# Designing an antibody Fv against RepL

The target is the replication/maintenance protein RepL from Burkholderiales, and the sequence used here may be a single domain of it. The site combines helical surfaces with loop residues, including the two ends of the chain.

Target sequence: YGRMVRVLMELSDPAGEERIVRQRLTQQDIAERVGSSREMVNRVLKELSTGGYVSVRDGRHVIHRKLPAAW

Starting Fv: VH: EVKLVESGGGLVKPGGSLKLSCAASGFTSLVIGESWIRQTPEKRLEWVATIDGIDDEKYYPDSVKGRFTISKDNARNTLYLQMSSLRSGDTALYYCTRKLLTGGLTVVWGQGTTVTVSS VL: DVLMTQTPLSLPVSLGDQASISCRSSQSLLDSDGDSDFEWYLQKPGQSPKLLIYKVSNRASGVPDRFSGSGSGTDFTLKISRVEAEDLGVYYCFQYTHSPPTFGSGTKLEIK

The predicted pose of the binder on its target:
């Protein structure tokens, strides 16, 4: 989870109140970058999408708002 | 369903040390943070420590900073709180918590382990 | 530190009544996204606290719809439309907009 969030933040640029990942990344591409399984990446993206934090627009990941606080 | 079970509490003299453990079981959800929260004898709730699930950064209030260390062992699915230089004000029921991202936000609490600091 | 002031400290009710609990923060809890990092917890007798409401107004999983949260900035309210025996216990507000995260002092919901 933490590695995946860091990778998405590093690869994204601000766009208004959102952040857009510049590359069109597959779940496998993300998995290779974070050193995790595609299944784990899919699970994390599904939970973030269900919570309204991330979506996919034109093949790019979009970060809509501040990610959940740890506390 | 995640269950959290704390252990390691007990009676200790001022200046002493204890290490608390929190074993997690039944876990399938995404953990975004793990914390220790204590409940004083007066029933006040106080935040004690957090490990962030994103970057594993550790956070403490000034009241425990330098005396308490939060750590985790992912292989054993266990959270720890190393406490040193204990004071009477540290007497409390210590809960571990996990903040989960599953269909929304959920916080799971254990049942707590009691730490009593008394001469 | 952000002080969380709950009123009343004790709220005696009859079953079936509406109950209203207030929490006021010493600083605004609005974050940069316009969200308030504000939660309600219930601790039933002999149990650990459980999350009721997150982000001011969202019910946690399994929480009955008779619970509702509202408010913004510094003033927040938890309402229970029809109190049941299982709702008795101590209610805590909690903020994490500001470090350190802090809890309110608690409101005991009890039978008259």
């Amino acid at each position: 989870y933490g590695r995946m969030v860091r990778v998405l933040m590093e690869l994204s640029d601000p766009a208004g109140e959102e952040r857009i990942v510049r590359q069109r990344l597959t779940q496998q591409d993300i998995a290779e970058r974070v050193g995790s399984s595609r299944e784990m990446v899919n699970r994390v993206l599904k939970e973030l999408s269900t919570g309204g934090y991330v979506s996919v627009r034109d093949g790019r990941h979009v970060i809509h708002r501040k990610l959940p606080a740890a506390w | 369903e995640v269950k959290l079970v704390e252990s390691g509490g007990g009676l200790v003299k001022p200046g002493g040390s204890l290490k608390l453990s929190c074993a997690a079981s039944g876990f399938t959800s995404l953990v975004i943070g793990e914390s220790w929260i204590r409940q004083t004898p007066e029933k006040r709730l106080e935040w004690v420590a957090t490990i962030d699930g994103i970057d594993d950064e550790k956070y403490y209030p000034d009241s425990v900073k330098g005396r308490f260390t939060i750590s985790k062992d992912n292989a054993r699915n266990t959270l720890y709180l190393q406490m040193s230089s204990l004071r009477s004000g540290d007497t409390a029921l210590y809960y571990c918590t996990r903040k989960l991202l599953t269909g929304g936000l959920t916080v799971v609490w254990g049942q707590g382990t009691t730490v009593t600091v008394s001469s | 530190d952000v002080l969380m002031t709950q009123t009343p400290l004790s709220l005696p009710v009859s079953l079936g009544d509406q109950a209203s609990i207030s929490c006021r923060s010493s600083q605004s809890l609005l974050d940069s996204d316009g969200d308030s990092d504000f939660e309600w917890y219930l601790q039933k007798p002999g149990q650990s606290p459980k999350l009721l409401i997150y982000k001011v107004s969202n019910r946690a999983s399994g929480v009955p719809d008779r619970f509702s949260g509202s408010g913004s900035g510094t003033d927040f309210t938890l309402k229970i439309s029809r109190v049941e025996a299982e709702d008795l216990g101590v209610y805590y507000c909690f903020q994490y907009t500001h470090s350190p995260p802090t809890f309110g002092s608690g409101t005991k919901l009890e039978i008259k």

Antibody residues are always marked heavy or light, and all others belong to the target. Numbering runs sequentially along each chain and follows no antibody scheme. Every structure and outcome below is a computed prediction, untested by experiment.

1. What does heavy Ile32→Phe + heavy Leu105→Phe do to the starting design? Predicted binding is about the same. The mutations replace aliphatic side chains in CDR-H1 and CDR-H3 with aromatic rings, but the antibody has no reliable placement on the target with or without them, so there are no contacts to compare. The starting design remains the best design so far.

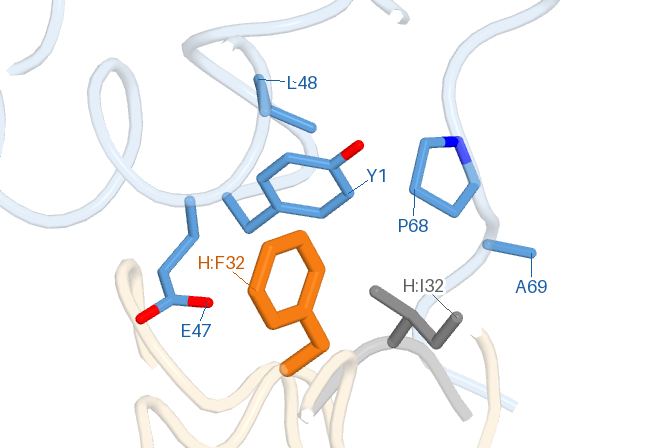
Heavy Ile32→Phe is shown near Tyr1, Glu47 and Pro68, with the old side chain gray, the new one orange and target residues blue. Each close-up shows one of several predicted models, with close polar atoms joined by dashes; the discussion ignores those that don't recur across predictions.

2. How does heavy Leu30→Trp fare? The calculation shows no real preference. Tryptophan offers a much broader nonpolar face at this CDR-H1 position, yet the complex is still undefined. The mutation is set aside.

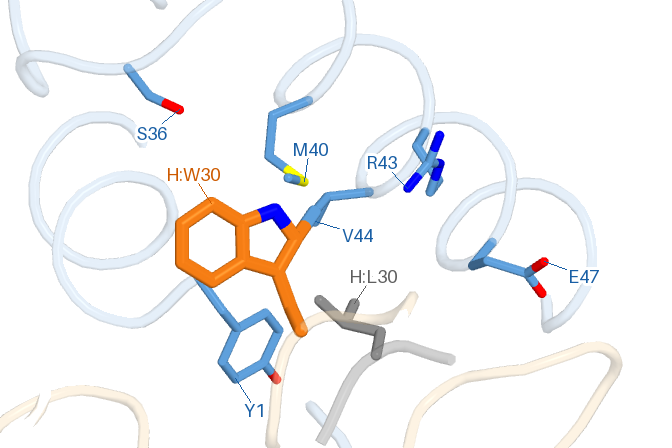
Heavy Leu30→Trp with Met40, Arg43, Val44 and Glu47.

3. What follows from heavy Glu34→Gln? Predicted binding is far stronger. The antibody now takes up a defined position, although the new glutamine in CDR-H1 makes no consistent contact with the target. Direct contacts therefore do not explain the gain. Glutamine has nearly the shape of glutamate without its charge, so one inference is that a negative charge here is costly to shield from water when the complex forms. This variant becomes the best design so far.

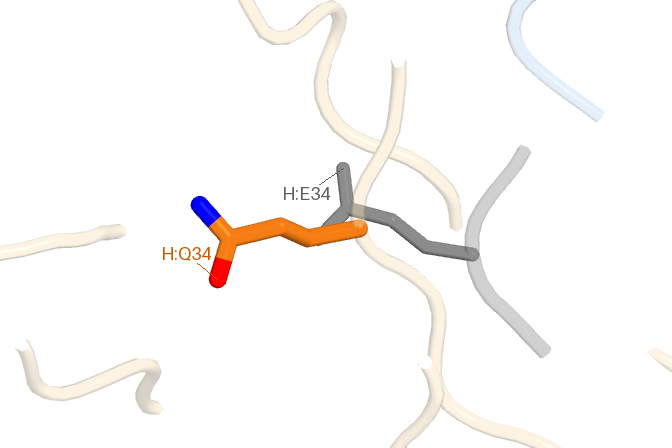
Heavy Glu34→Gln, with no target residue near enough to draw.

4. Is heavy Gly33→Ala + light Thr97→Tyr expected to help or hurt? It is expected to hurt a great deal. Heavy Ala33 in CDR-H1 rests against Ala70, which the glycine only grazed, while light Tyr97 in CDR-L3 gives up the threonine's faint contact with Lys66. Heavy Ile54 gains contact with Val44, but heavy Ile32 leaves Pro68. The added methyl may shift CDR-H1, or the bulky tyrosine may disturb CDR-L3. The two effects cannot be separated, and neither mutation is kept.

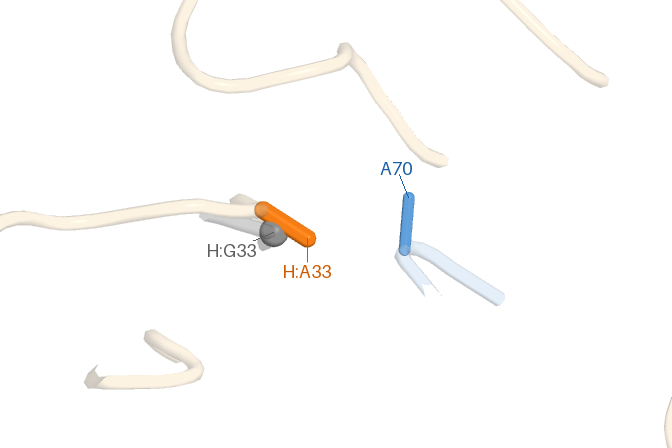
Heavy Gly33→Ala beside Ala70.

5. What happens with heavy Asp55→Lys + heavy Gly103→Asp? Computed binding goes down sharply. In CDR-H2, heavy Asp55 hydrogen-bonds to the backbone of Tyr1, Gly2 and Arg3 and lies against Arg3. In CDR-H3, the backbone of heavy Gly103 bonds to Glu47 and to the backbone of Gly51. With the mutations, the model can no longer place the antibody reliably. Either could be responsible: a lysine side chain cannot accept hydrogen bonds from backbone amides and would face a positive arginine, while the new aspartate would approach a negative glutamate. Both are discarded.

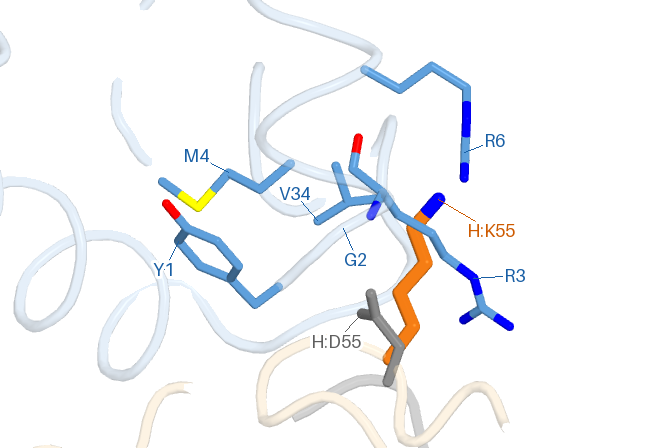
Heavy Asp55→Lys, laid onto the earlier design's pose, near Tyr1, Gly2, Arg3 and Arg6.

6. How does light Thr97→Ser compare with the best design so far? Predicted affinity is essentially unchanged. Removing the methyl group ends the marginal contact with Lys66, and elsewhere the backbone of heavy Gly103 loses its hydrogen bond to Glu47. This suggests that neither interaction contributes much. Threonine stays.

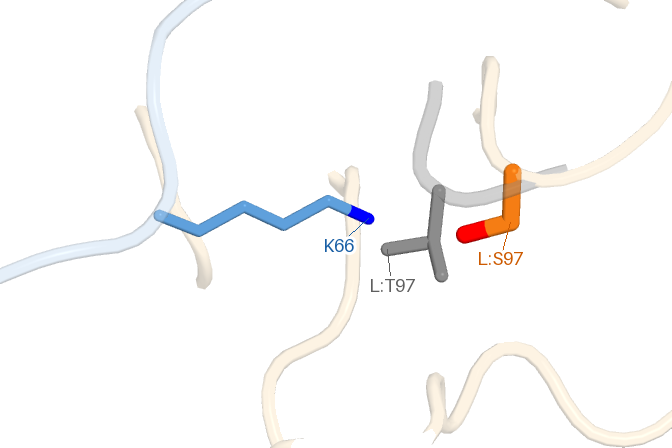
Light Thr97→Ser next to Lys66.

7. What is the effect of heavy Gly104→Asn? Computed binding holds about level. The glycine in CDR-H3 only brushes Gly51, and the asparagine finds no lasting partner on the target. There seems to be room for a polar side chain here but little for it to do, and the mutation is not carried forward.

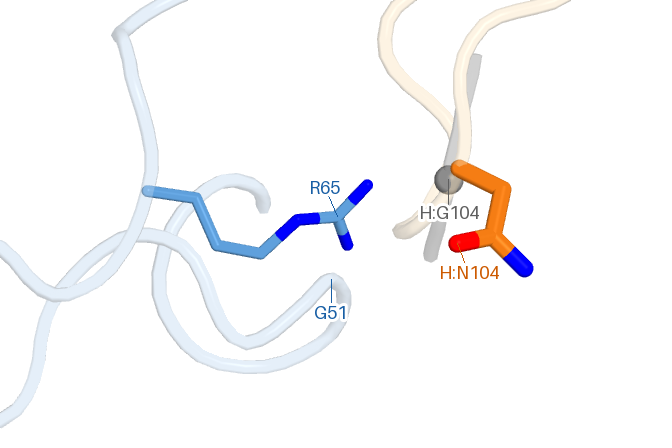
Heavy Gly104→Asn with Gly51 and Arg65.

8. How does the calculation treat heavy Ile32→Ala + heavy Gly33→Phe? The pair is strongly disfavored. Heavy Ile32 spans Tyr1 and Pro68, whereas alanine reaches only Tyr1. Heavy Phe33 extends the glycine's slight touch on Ala70 into packing against Tyr1, Ala69, Ala70 and Trp71. Heavy Leu30 also gains a backbone hydrogen bond to Glu47, heavy Ile54 meets Val44, and heavy Leu101 meets Tyr1. However, CDR-H3 loses the hydrogen bonds from heavy Lys99 to the Ala69 backbone and from heavy Gly103 to Glu47 and Gly51. The ring may wedge the partners into a poorer fit, a reminder that added contacts need not mean stronger predicted binding. The pair is dropped.

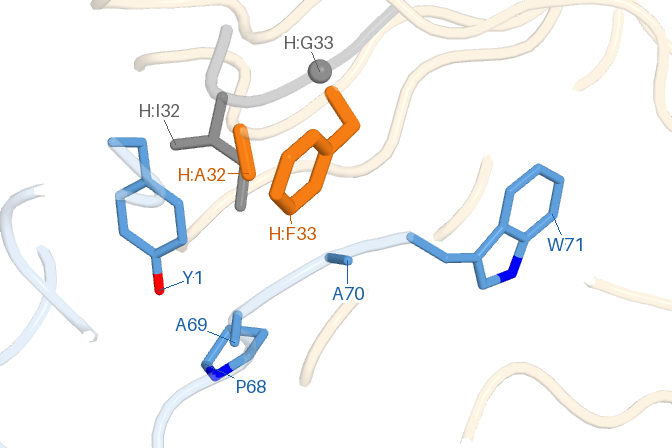
Heavy Ile32→Ala + heavy Gly33→Phe among Tyr1, Pro68, Ala69, Ala70 and Trp71.

9. What comes of heavy Leu30→Asn + heavy Ile54→Phe? Predicted binding is much weaker. Heavy Leu30 lies against Arg43 and Val44, and heavy Ile54 in CDR-H2 against Tyr1 and Met40, whereas the variant has no dependable binding geometry. Asparagine may be too polar for the surface around Val44, or phenylalanine too bulky for the space beside Met40. Neither is tested alone, and neither is retained.

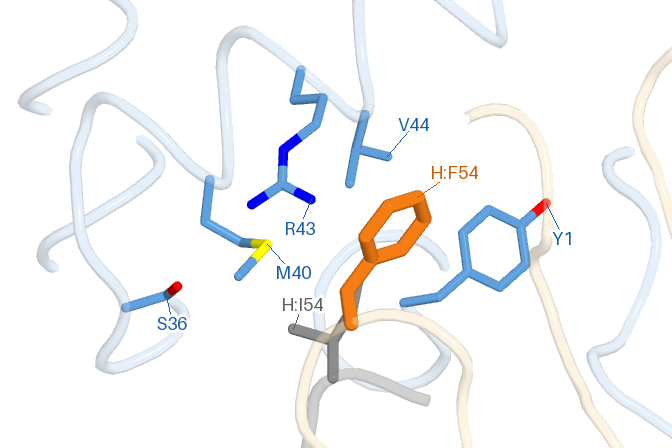
Heavy Ile54→Phe near Tyr1, Met40, Arg43 and Val44.

10. What does heavy Ile32→Val do? It is expected to reduce affinity greatly. Valine, just one carbon smaller, keeps the contact with Tyr1 but no longer reaches Pro68, and the backbone hydrogen bond between heavy Gly103 and Gly51 disappears. Because this is a single mutation, the loss can be assigned to this position. Isoleucine's particular size and shape probably help seat the antibody between the target's two ends, and it stays.

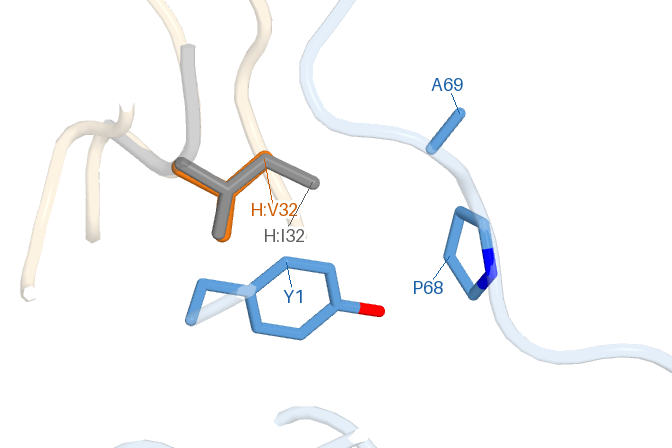
Heavy Ile32→Val with Tyr1, Pro68 and Ala69.

11. Is heavy Tyr59→Glu + light Pro101→Leu favored or disfavored? It is favored by the calculation. Neither tyrosine nor glutamate at heavy position 59, in CDR-H2, holds a contact with the target. Light Leu101 in CDR-L3 sits against Trp71, as the proline did, and heavy Thr97 now joins it there. Leucine may improve the pocket around the indole ring, and glutamate may complement the target's positive charges from a distance, but neither can be credited alone. Meanwhile heavy Ile32 loses Pro68, and heavy Gly103 loses its hydrogen bonds to Glu47 and Gly51. Those contacts are thus dispensable here and may not fully explain trial 10. With both mutations, this becomes the best design so far.

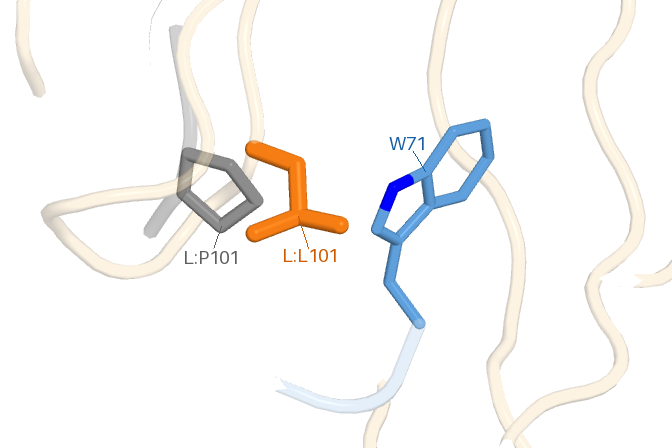
Light Pro101→Leu beside Trp71.

12. Which way does heavy Gln34→Val move computed binding? It goes down. Glutamine now just grazes Trp71, and valine makes similarly faint contact with Ala70 and Trp71. The larger changes lie elsewhere: heavy Val31 and heavy Ile54 gain Val44, and heavy Gly33 forms a backbone hydrogen bond with Ala70, while heavy Leu30 leaves Arg43 and Val44 and heavy Ile32 leaves Ala70. Valine branches close to the backbone and may reshape CDR-H1. Taken with trial 3, this suggests that the position needs a suitable shape or polarity as well as a lack of charge. Glutamine is kept.

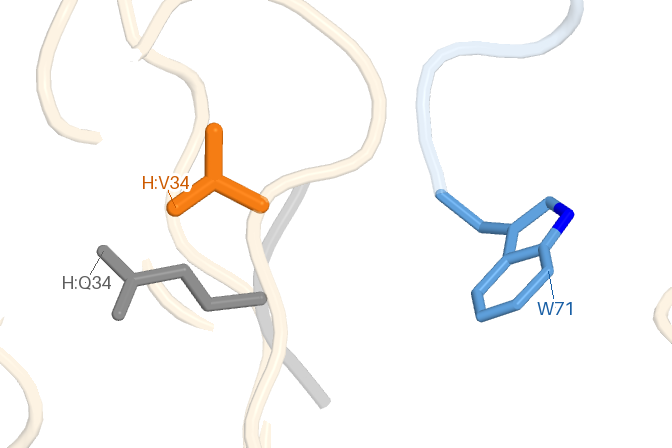
Heavy Gln34→Val near Trp71.

13. What results from heavy Lys99→Glu + light Asp35→Pro? Predicted binding is far weaker. Heavy Lys99 hydrogen-bonds to the Ala69 backbone and lies along Trp71, while light Asp35 in CDR-L1 rests against Lys66. After the mutations, no trustworthy arrangement of the complex emerges. Glutamate cannot donate a hydrogen bond to a backbone carbonyl as lysine can, and proline removes a negative charge near Lys66 while restricting the loop. Either might account for the loss, and both are rejected.

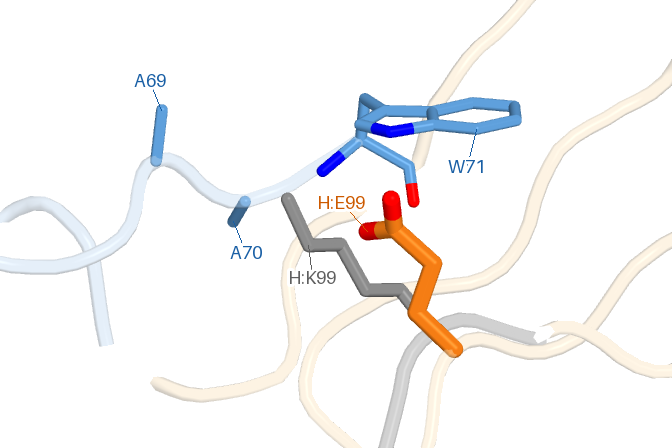
Heavy Lys99→Glu, laid onto the earlier design's pose, with Ala69, Ala70 and Trp71.

14. How does heavy Leu30→Tyr + heavy Thr50→Ser turn out? The calculation disfavors it by a wide margin. Heavy Tyr30 keeps the leucine's contact with Val44 but trades Arg43 for Met40. In CDR-H2, heavy Thr50 presses against Trp71, which serine scarcely reaches, and heavy Thr97 loses Trp71 too. The missing methyl group plausibly loosens the tryptophan pocket, though the tyrosine may also fit the helix poorly. The best design so far stands.

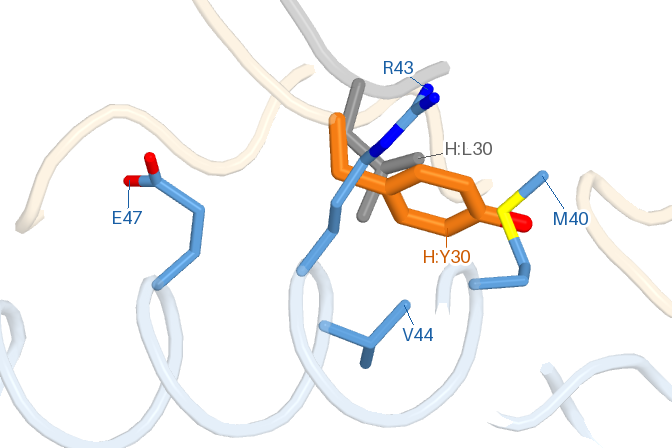
Heavy Leu30→Tyr beside Met40, Arg43, Val44 and Glu47.

15. What should be expected of heavy Leu101→Phe + heavy Thr102→Pro? These CDR-H3 mutations are expected to reduce affinity substantially. Heavy Leu101 covers Glu47, Leu48 and Pro68, and phenylalanine exchanges Pro68 for Tyr1. Heavy Pro102, like the threonine, only skims Glu47. Heavy Thr97 and heavy Val107 both come away from Trp71, and light Lys55 ends up near the like-charged Lys66. A bulkier, stiffer loop may displace the target from its pocket, although the share of each mutation is unknown. Neither is adopted.

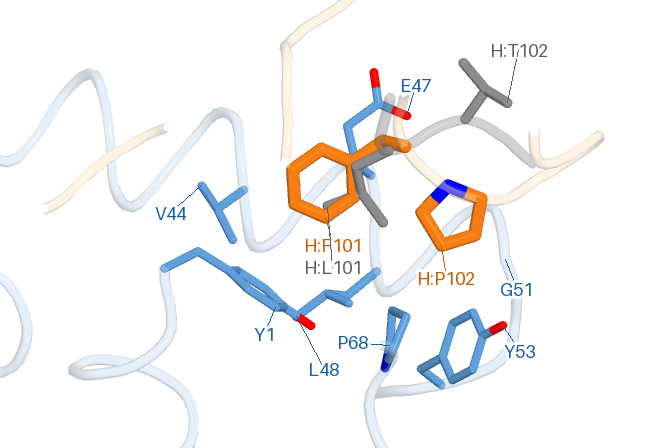
Heavy Leu101→Phe + heavy Thr102→Pro with Tyr1, Glu47, Leu48 and Pro68.

16. What happens with heavy Ile32→Arg? Computed binding falls steeply. In the best design so far, the isoleucine nestles against Tyr1 and Ala70, and with arginine the antibody has no well-defined position. A long, charged side chain probably cannot be accommodated in this close, largely nonpolar space. Isoleucine is retained.

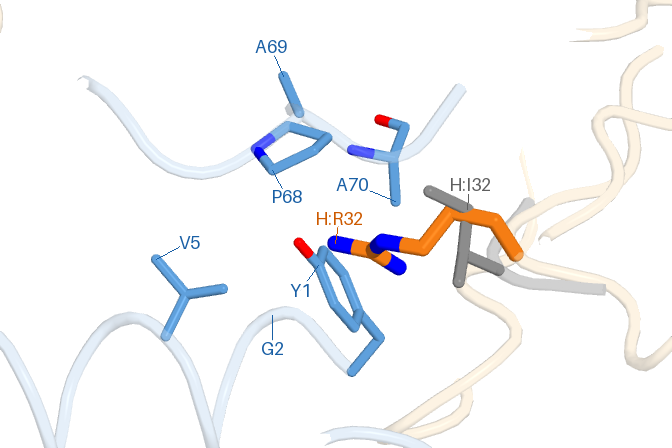
Heavy Ile32→Arg, laid onto the earlier design's pose, near Tyr1, Val5, Pro68 and Ala70.

The best design overall comes from trial 11 and carries heavy Glu34→Gln + heavy Tyr59→Glu + light Pro101→Leu. Its predicted binding is far stronger than that of the starting design, and its interface is modelled with moderate confidence.

Final Fv: VH: EVKLVESGGGLVKPGGSLKLSCAASGFTSLVIGQSWIRQTPEKRLEWVATIDGIDDEKEYPDSVKGRFTISKDNARNTLYLQMSSLRSGDTALYYCTRKLLTGGLTVVWGQGTTVTVSS VL: DVLMTQTPLSLPVSLGDQASISCRSSQSLLDSDGDSDFEWYLQKPGQSPKLLIYKVSNRASGVPDRFSGSGSGTDFTLKISRVEAEDLGVYYCFQYTHSPLTFGSGTKLEIK

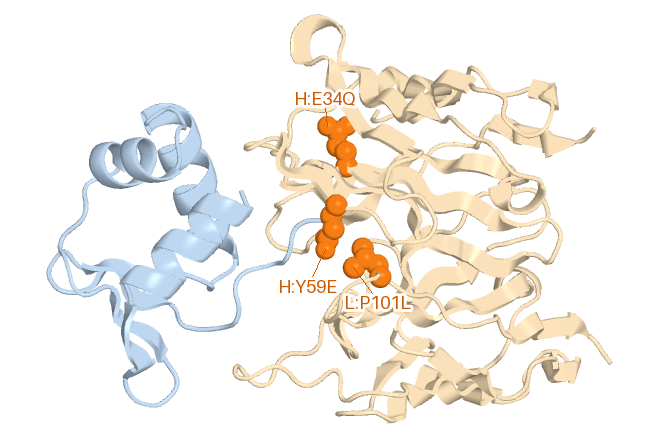
The whole final complex, with the target pale blue, the antibody pale orange and the side chains that differ from the start as orange spheres.

The predictions favor a binder that encloses Trp71 in a largely nonpolar pocket between its chains. Here the lining comes from heavy Ser35, heavy Ile37, heavy Thr50, heavy Thr97, heavy Lys99 and heavy Val107, together with light Phe94, light Tyr96 and light Leu101. Beside the pocket, they favor medium-sized aliphatic side chains: heavy Ile32 on Tyr1 and Ala70, heavy Leu30 on Arg43 and Val44, heavy Ile54 on Tyr1 and Met40, and heavy Leu101 on Glu47, Leu48 and Pro68. Among these, the evidence is firmest for heavy Ile32, where single mutations to valine and arginine are both strongly disfavored.

The favored polar contacts are mostly acidic. Heavy Asp52 and heavy Asp55 hydrogen-bond to the backbone at the target's N-terminus, heavy Glu57 forms salt bridges with Arg3 and Arg6, and light Asp31 and light Asp37 pair with Lys66. Heavy Lys99 adds a hydrogen bond to the Ala69 backbone. At heavy position 34, glutamine is preferred to both glutamate and valine despite making little contact.

The predictions argue against a negative charge at heavy position 34 and against shortening or charging heavy Ile32. Less certainly, because the mutations come in pairs, they also argue against reversing the charge of heavy Asp55 or heavy Lys99, enlarging heavy Gly33, replacing the aliphatic contacts with aromatic rings, and trimming the pocket around Trp71.